Mutations in a nanobody designed against PTS fructose transporter subunit IIA

Target, PTS fructose transporter subunit IIA from an unclassified Erwinia (possibly one domain of the protein): MLQFIVATHGPLCQALIESAEMIFGELTGIKAVSLTNEGGIEAFRTEITKKIDDALLNHDGVLVLCDLLSGTPWNVASAHALHPERVGNVAVVAGVNLPLLLLAQEYSEEADPHFVATQLVKQVTEMVIQAMPVIHQTSEDF

Starting nanobody, numbered sequentially like the target: QVQLVETGGGLVQPGGSLRLSCTASGFNFSISIMTWYRQAPGKQRELVAVILTRGSRANYTDSVRGRFTISRDNTKNMVYLQMNSLKPEDTAVYYCNVIFYNSWGQGTQVTVSS

Structure prediction before any mutation:
């Protein structure tokens, strides 16, 4: 079983969770960590470290879902994911959105956070789509 | 265009069972979250069940939990609602829907009466 952590600038993590709950109901294996102006990077680092450490006591791994590539949430989470003692048990994805969060709910029973990260990245690209007009063709149009 | 066709409704006695089906087209079904809603006469449409894109997770409103089962077949673009232990308060028109698209079919009438 994996623990998911949504880690974002400001309240985006909580808003995504609340929207997903509006759609599906109670989520499982999801926690939030917000980078706030009040706490800054140090409070964020302390909180996410505690959540990762606690999760690894009771879960096979942790997958951190961040808002922006190279932002503070990503950089701090990636330091955990790349740490020699954690590299097998912690993974990070950037670009979290509502479809990705809901899709993660279908992988909560998995054990390998890197496998799940790969699957989420692959599958979410099919869920960010442009509305396209339907173009009908008949044999006479060729 | 999203098209949703609900079937399988009917008249049934209390304690009976029905299986509703929804045939879906005009969108990528395998990446869509599917739902069932119902609307009783004079009431607002209410959510009954939701199923995630792979079909591995589903959730239900409290009044149907344990009696109804939502399922999907992504190879056939179909979603189902197995309705067991039916009660008179389950009487409604049942609709399937795509959660990210505001589209409705005609629905299928379920009537639970002695």
């Amino acid at each position: 079983m994996l623990q998911f952590i949504v880690a974002t600038h400001g309240p985006l993590c909580q808003a995504l969770i609340e929207s997903a709950e509006m759609i599906f109901g109670e989520l499982t294996g999801i926690k939030a960590v917000s980078l706030t102006n009040e706490g800054g990077i140090e409070a964020f680092r302390t909180e996410i470290t505690k959540k990762i450490d606690d999760a690894l006591l009771n879960h096979d791994g942790v997958l951190v879902l961040c808002d922006l590539l190279s932002g503070t949430p990503w950089n701090v989470a990636s330091a955990h994911a790349l740490h020699p003692e954690r590299v097998g048990n912690v993974a990070v994805v950037a670009g979290v959105n509502l479809p990705l969060l809901l899709l993660a709910q279908e992988y909560s029973e998995e054990a390998d956070p890197h496998f799940v990260a790969t699957q989420l990245v692959k599958q979410v690209t099919e869920m960010v789509i442009q509305a396209m007009p339907v173009i009908h063709q008949t044999s006479e149009d060729f | 265009q999203v098209q949703l066709v609900e079937t399988g409704g009917g008249l049934v006695q209390p304690g009976g069972s029905l299986r509703l089906s929804c045939t879906a087209s005009g969108f990528n079904f395998s990446i869509s979250i599917m739902t069932w809603y119902r609307q009783a006469p004079g009431k607002q449409r209410e959510l009954v069940a939701v199923i995630l894109t792979r079909g591995s997770r589903a959730n239900y409103t409290d009044s149907v939990r344990g009696r109804f089962t939502i399922s999907r077949d992504n190879t056939k673009n179909m979603v189902y609602l197995q309705m067991n232990s039916l009660k008179p308060e389950d009487t409604a028109v049942y609709y399937c829907n795509v959660i990210f698209y505001n589209s409705w079919g005609q629905g299928t009438q379920v009537t639970v009466s002695s």

All structures and effects described here were computed, and none was confirmed by experiment.

Design 1 placed alanine at the position of Gly55, in CDR2. In simulations of the complex, it was predicted to bind far less favorably than the starting sequence, which remained the working design. The glycine backbone had formed a hydrogen bond with Glu106 of the target, whereas the mutant could not be positioned reliably. Glycine permits turns that other residues resist, so even a methyl group may have strained this loop.

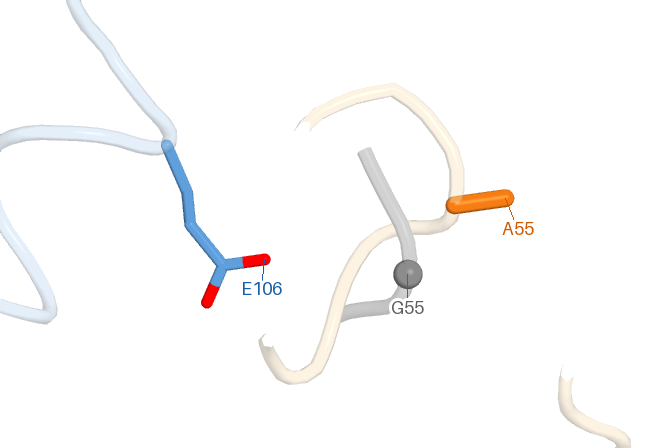
Alanine in place of Gly55, laid onto the earlier design's pose near Glu106, with the old side chain in gray, the new one in orange and target residues in blue. These views use one predicted model apiece and draw its polar contacts as dashes; some don't hold up in repeat predictions, and the text doesn't count them.

Design 2 had tryptophan in place of Ile31, in CDR1. Were this mutation adopted, the target was predicted to be held much more weakly, and it was dropped. Isoleucine had rested against the target's Glu126 and Met127. No dependable arrangement emerged with tryptophan, leaving open whether its broad double ring was simply a poor fit there.

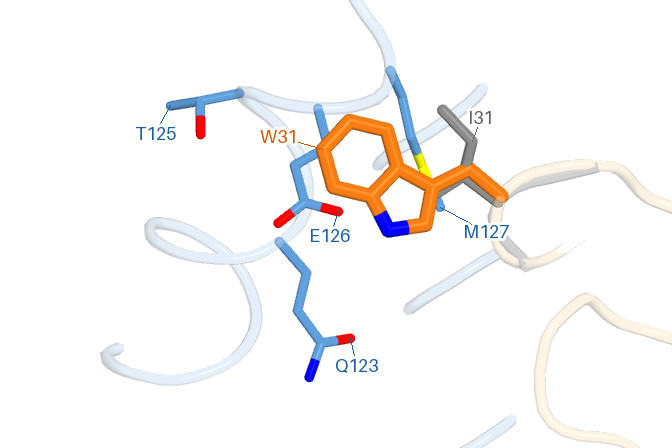
Tryptophan in place of Ile31, laid onto the earlier design's pose, with target residues Gln123, Thr125, Glu126 and Met127.

In design 3, asparagine in place of Arg57, in CDR2, yielded a binder expected to grip less firmly than the working design, which was retained. Arginine had lain against the target's Phe24 and Glu106 and formed hydrogen bonds with Thr28 and Gln105. The shorter amide may have been a poor match for that surface, but its placement was too uncertain to tell.

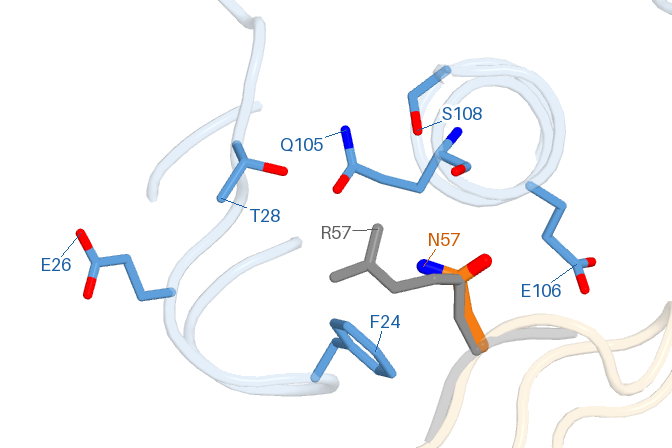
Asparagine in place of Arg57, with target residues including Phe24, Thr28, Gln105 and Glu106.

Design 4 carried isoleucine in place of Leu52, in CDR2. The computed consequence for complex formation was a large loss, and leucine was kept. It had contacted the target's Phe24 and Glu106, while the mutant had no well-defined binding mode. The two residues are isomers, but isoleucine branches nearer the backbone, which suggested that shape mattered here beyond hydrophobicity.

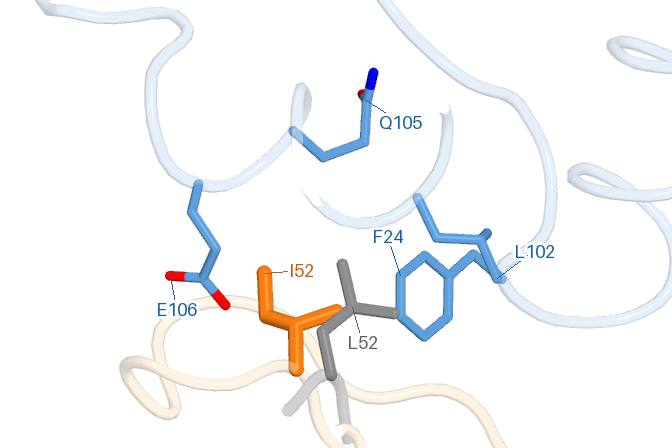
Isoleucine in place of Leu52, with target residues Phe24, Leu102, Gln105 and Glu106.

Design 5 had tryptophan in place of Thr53, in CDR2. It was predicted to bind more favorably and became the working design. Threonine had touched the target's Met127 and bonded to Glu106 through both its hydroxyl and its backbone. Tryptophan kept the backbone bond and spread across Pro99, Leu102, Leu103 and Met127, a nonpolar helical patch whose burial probably outweighed the lost hydroxyl. The binder's Arg57 also gained a hydrogen bond to the target's Ser108, while Ile31 drew back from Glu126.

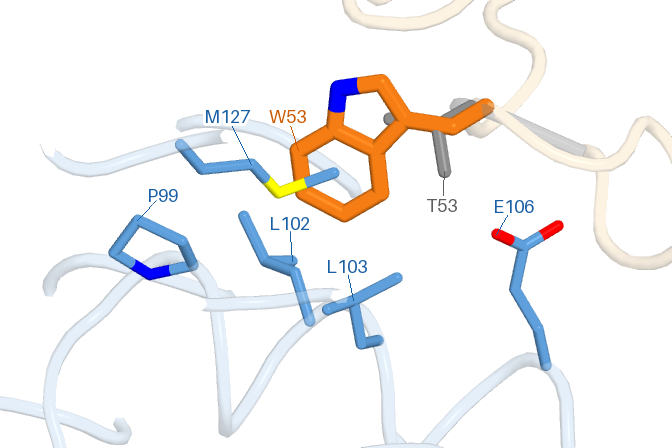
Tryptophan in place of Thr53, with target residues Pro99, Leu102, Leu103, Glu106 and Met127.

Design 6 introduced aspartate in place of Arg57. With this mutation, the target was expected to be held more weakly, so it was not carried forward. Aspartate stayed against the target's Phe24 and Glu106 and formed a hydrogen bond with Gln105, but arginine's bonds to Thr28, Ser108 and the Gln105 backbone were gone. A negative charge beside Glu106 was a plausible liability.

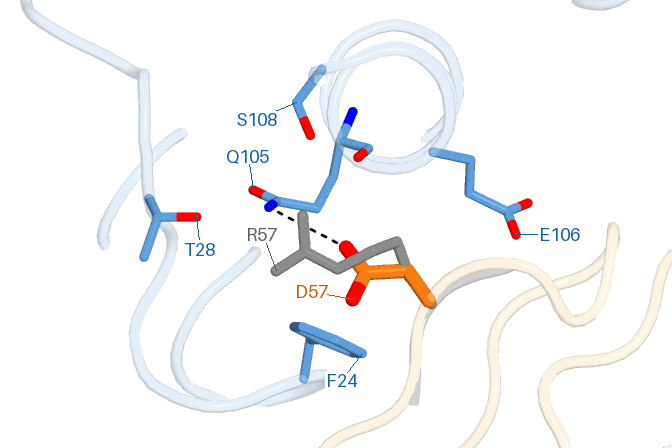
Aspartate in place of Arg57, with target residues Phe24, Thr28, Gln105, Glu106 and Ser108.

In design 7, phenylalanine in place of Arg57 gave a binder predicted to grip less firmly, and the working design stood. The ring met the target's Phe24, Leu27, Gln105 and Glu106 but could make none of arginine's side-chain hydrogen bonds. The neighboring binder residue Ser56 also traded two hydrogen bonds to Glu106 for simple contact. The added nonpolar surface apparently did not make up for accommodating a rigid ring among partly polar neighbors.

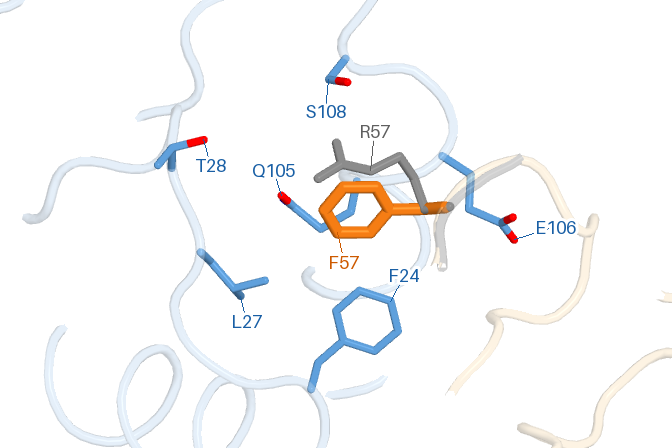
Phenylalanine in place of Arg57, with target residues including Phe24, Leu27, Gln105 and Glu106.

Design 8 combined phenylalanine in place of Ile33, in CDR1, with asparagine in place of Arg54, in CDR2. The modelled consequence was a large loss of binding, and both were discarded. Ile33 had only grazed the target's Ile23 and Leu102, whereas Arg54 had lain along Glu106 and Tyr107 and formed hydrogen bonds with both. The variant could not be placed with any certainty, and neither mutation could be singled out.

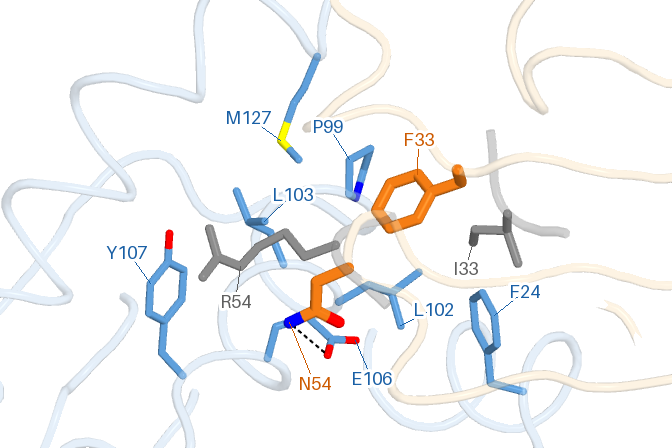
Phenylalanine in place of Ile33 and asparagine in place of Arg54, with target residues including Phe24, Leu102, Glu106 and Tyr107.

Design 9 had leucine in place of Arg54 and histidine in place of the binder's Asn102, in CDR3. In simulations it was predicted to bind about as favorably as the working design, which was left unchanged. Leucine preserved the backbone bond to the target's Glu106 and the contacts with Glu106 and Tyr107. The hydrogen bond to Tyr107 disappeared, as did that between Arg57 and the target's Ser108. Neither CDR3 residue engaged the target consistently, so the result suggested that position 54 could do without a positive charge.

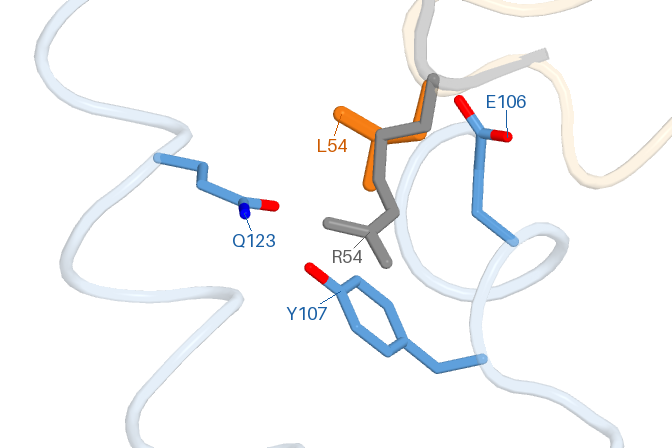
Leucine in place of Arg54, with target residues Glu106, Tyr107 and Gln123.

Design 10 paired glycine in place of Phe27, in CDR1, with isoleucine in place of Leu52. Were the pair adopted, the target was predicted to be held far more weakly, and neither was kept. Phe27 had made no persistent contact with the target, although it may have supported its own loop. The complex was poorly defined, and the isoleucine alone could have accounted for that, as in design 4.

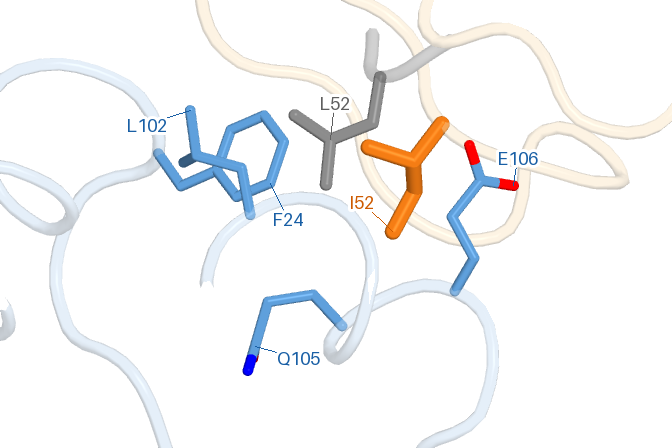
Isoleucine in place of Leu52, with Phe24, Leu102, Gln105 and Glu106 of the target.

In design 11, isoleucine in place of Leu52 was the only mutation. It yielded a binder with a much weaker predicted grip and was rejected. Leucine's contacts with the target's Phe24 and Glu106 again gave way to an uncertain arrangement. The presence of Trp53 next door had thus not made the altered branching acceptable.

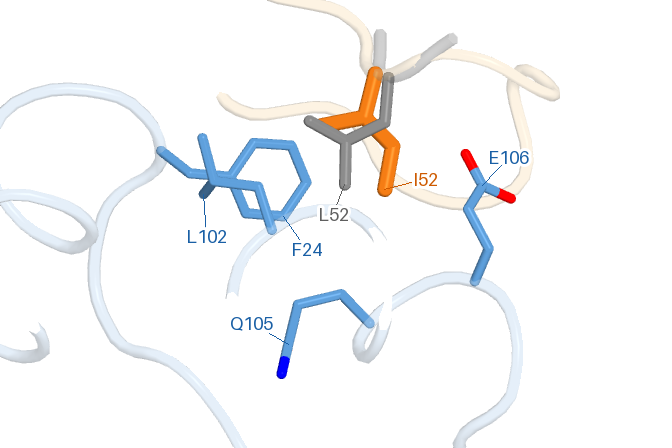
Isoleucine in place of Leu52, beside the target's Phe24, Leu102, Gln105 and Glu106.

Design 12 carried lysine in place of Leu52 and valine in place of Tyr101, in CDR3. The computed consequence for the complex was a large loss, and the working design stayed. Tyr101 had merely brushed the target's terminal Phe142. Lysine brought a charge to a position that had rested against the target's Phe24, which could have been costly despite the nearby Glu106. Without a reliable structure, the two effects were not separable.

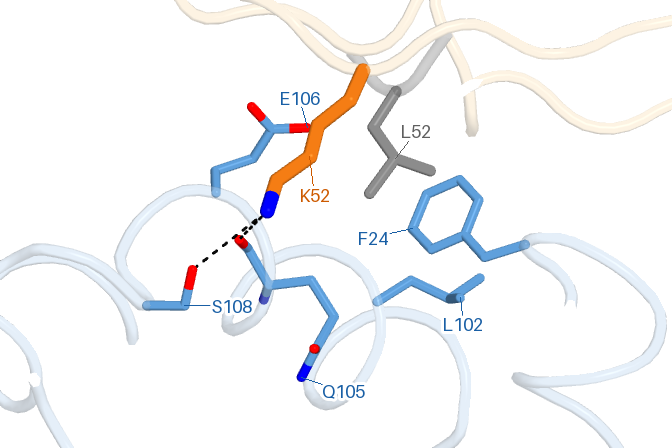
Lysine in place of Leu52, with target residues Phe24, Leu102, Gln105, Glu106 and Ser108.

Design 13 had phenylalanine in place of Leu52 and tryptophan in place of Tyr101. Its modelled binding was far less favorable, and it was set aside. Both mutations added bulk, one between the target's Phe24 and Glu106 and the other at the marginal contact with Phe142. No convincing complex was obtained. Crowding at position 52 would fit its apparent sensitivity to shape, though the tryptophan may have contributed.

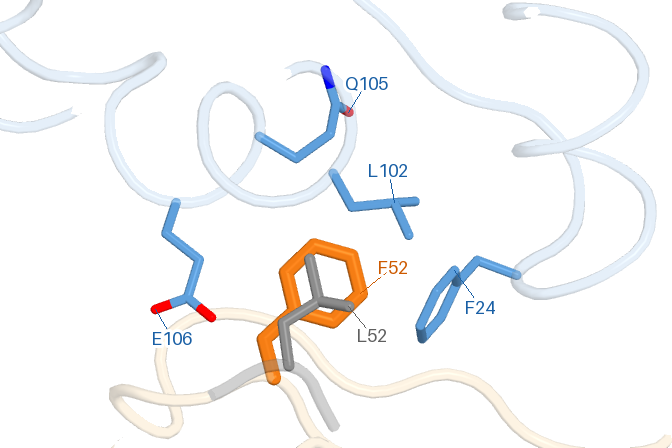
Phenylalanine in place of Leu52, with target residues Phe24, Leu102, Gln105 and Glu106.

Design 14 introduced alanine in place of Arg57. With this mutation, the target was predicted to be held more tightly, and the variant became the working design. Alanine still touched the target's Phe24, Gln105 and Glu106, although arginine's hydrogen bonds were lost and Ser56 gave up two bonds to Glu106, as in design 7. The contacts did not explain the gain. Since asparagine, aspartate and phenylalanine had all fared worse than arginine, a methyl group may have let the loop sit close without burying a polar group or a bulky ring.

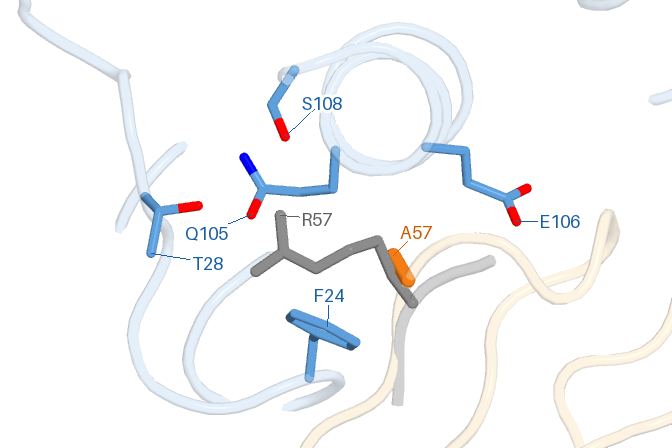
Alanine in place of Arg57, with target residues Phe24, Thr28, Gln105, Glu106 and Ser108.

In design 15, proline in place of Trp53 produced a binder expected to grip less firmly, so tryptophan was retained. Of the four nonpolar target residues that tryptophan had covered, proline reached only Leu103. It also lost the backbone bond to Glu106, consistent with its lack of an amide hydrogen. New contacts from the binder's Ile31, Leu52 and Ser56 evidently did not compensate.

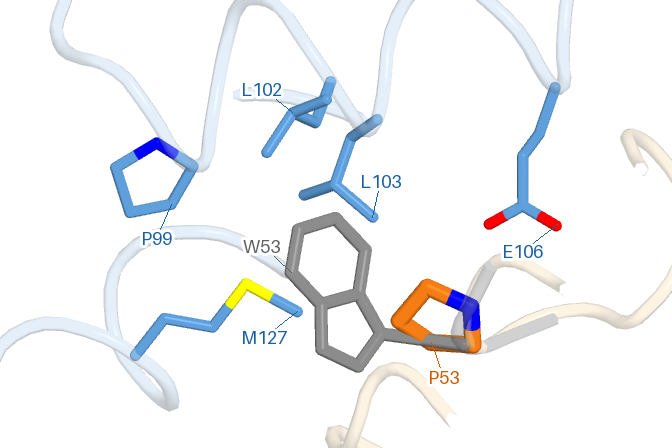
Proline in place of Trp53, with target residues Pro99, Leu102, Leu103, Glu106 and Met127.

Design 16 combined tryptophan in place of Leu52 with histidine in place of Ser56, both in CDR2. The predicted consequence was a large loss of affinity, and neither was adopted. Leucine had nestled among the target's Phe24, Leu102 and Glu106, while serine had touched Glu106 and bonded to it through the backbone. Two rings may have overfilled this close-fitting loop, but the variant's position was unresolved and the cause could not be assigned.

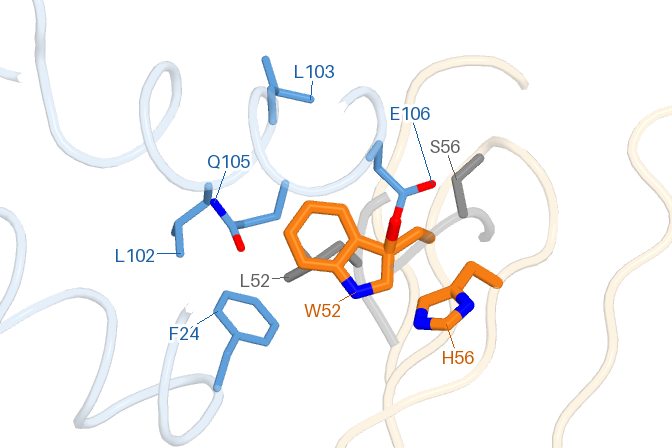
Tryptophan in place of Leu52 and histidine in place of Ser56, with target residues Phe24, Leu102, Leu103, Gln105 and Glu106.

Design 17 had tyrosine in place of Ile31 and leucine in place of Arg54. In simulations it was predicted to bind more favorably than the working design, which it replaced. Isoleucine had scarcely reached the target's Glu126, whereas tyrosine lay against it and formed a hydrogen bond. Leucine behaved as in design 9, keeping its contacts with Glu106 and Tyr107 without the bond to the latter, and the Ala57 backbone gained a bond to Glu106. Tyrosine's slimmer, hydroxyl-tipped ring may have suited Glu126 better than tryptophan had, but neither mutation was tested alone and the gain belonged to the pair.

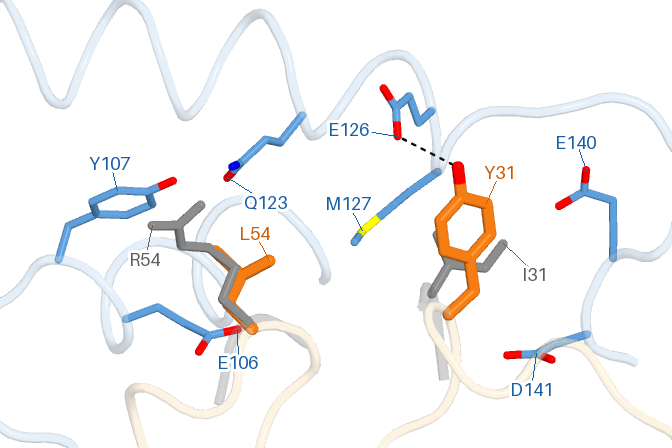
Tyrosine in place of Ile31 and leucine in place of Arg54, with target residues including Glu106, Tyr107, Glu126 and Met127.

Design 17 was the best overall, carrying Tyr31, Trp53, Leu54 and Ala57. It was predicted to bind far more favorably than the starting nanobody, with moderate confidence in the modelled interface.

Its sequence was: QVQLVETGGGLVQPGGSLRLSCTASGFNFSYSIMTWYRQAPGKQRELVAVILWLGSAANYTDSVRGRFTISRDNTKNMVYLQMNSLKPEDTAVYYCNVIFYNSWGQGTQVTVSS

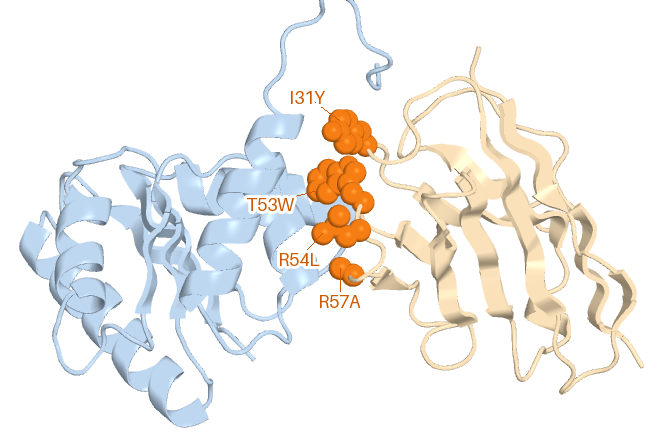
The whole final complex, with the target in pale blue, the binder in pale orange and the side chains that differ from the start as orange spheres.

The predictions favored an interface carried by CDR2, with the backbone of binder residues 53 to 57 hydrogen-bonded to the target's Glu106. They favored leucine at 52 against Phe24 and Leu102, a large aromatic residue at 53 over Pro99, Leu102, Leu103 and Met127, glycine at 55 and a small nonpolar side chain at 57. Position 54 accepted arginine or leucine along Tyr107, and tyrosine at 31, introduced together with that leucine, offered a hydrogen bond to Glu126. The binder's Val50 and Asn59 against the target's Phe24, and Ile99 and Phe100 against Ile23, completed the interface but were never varied.

The predictions disfavored every design that replaced Leu52, although only isoleucine was tested alone. They also argued against tryptophan at 31, proline at 53, alanine at 55, and asparagine, aspartate or phenylalanine at 57. Overall, they favored a close-fitting loop and coverage of the target's nonpolar patch over keeping every side-chain hydrogen bond.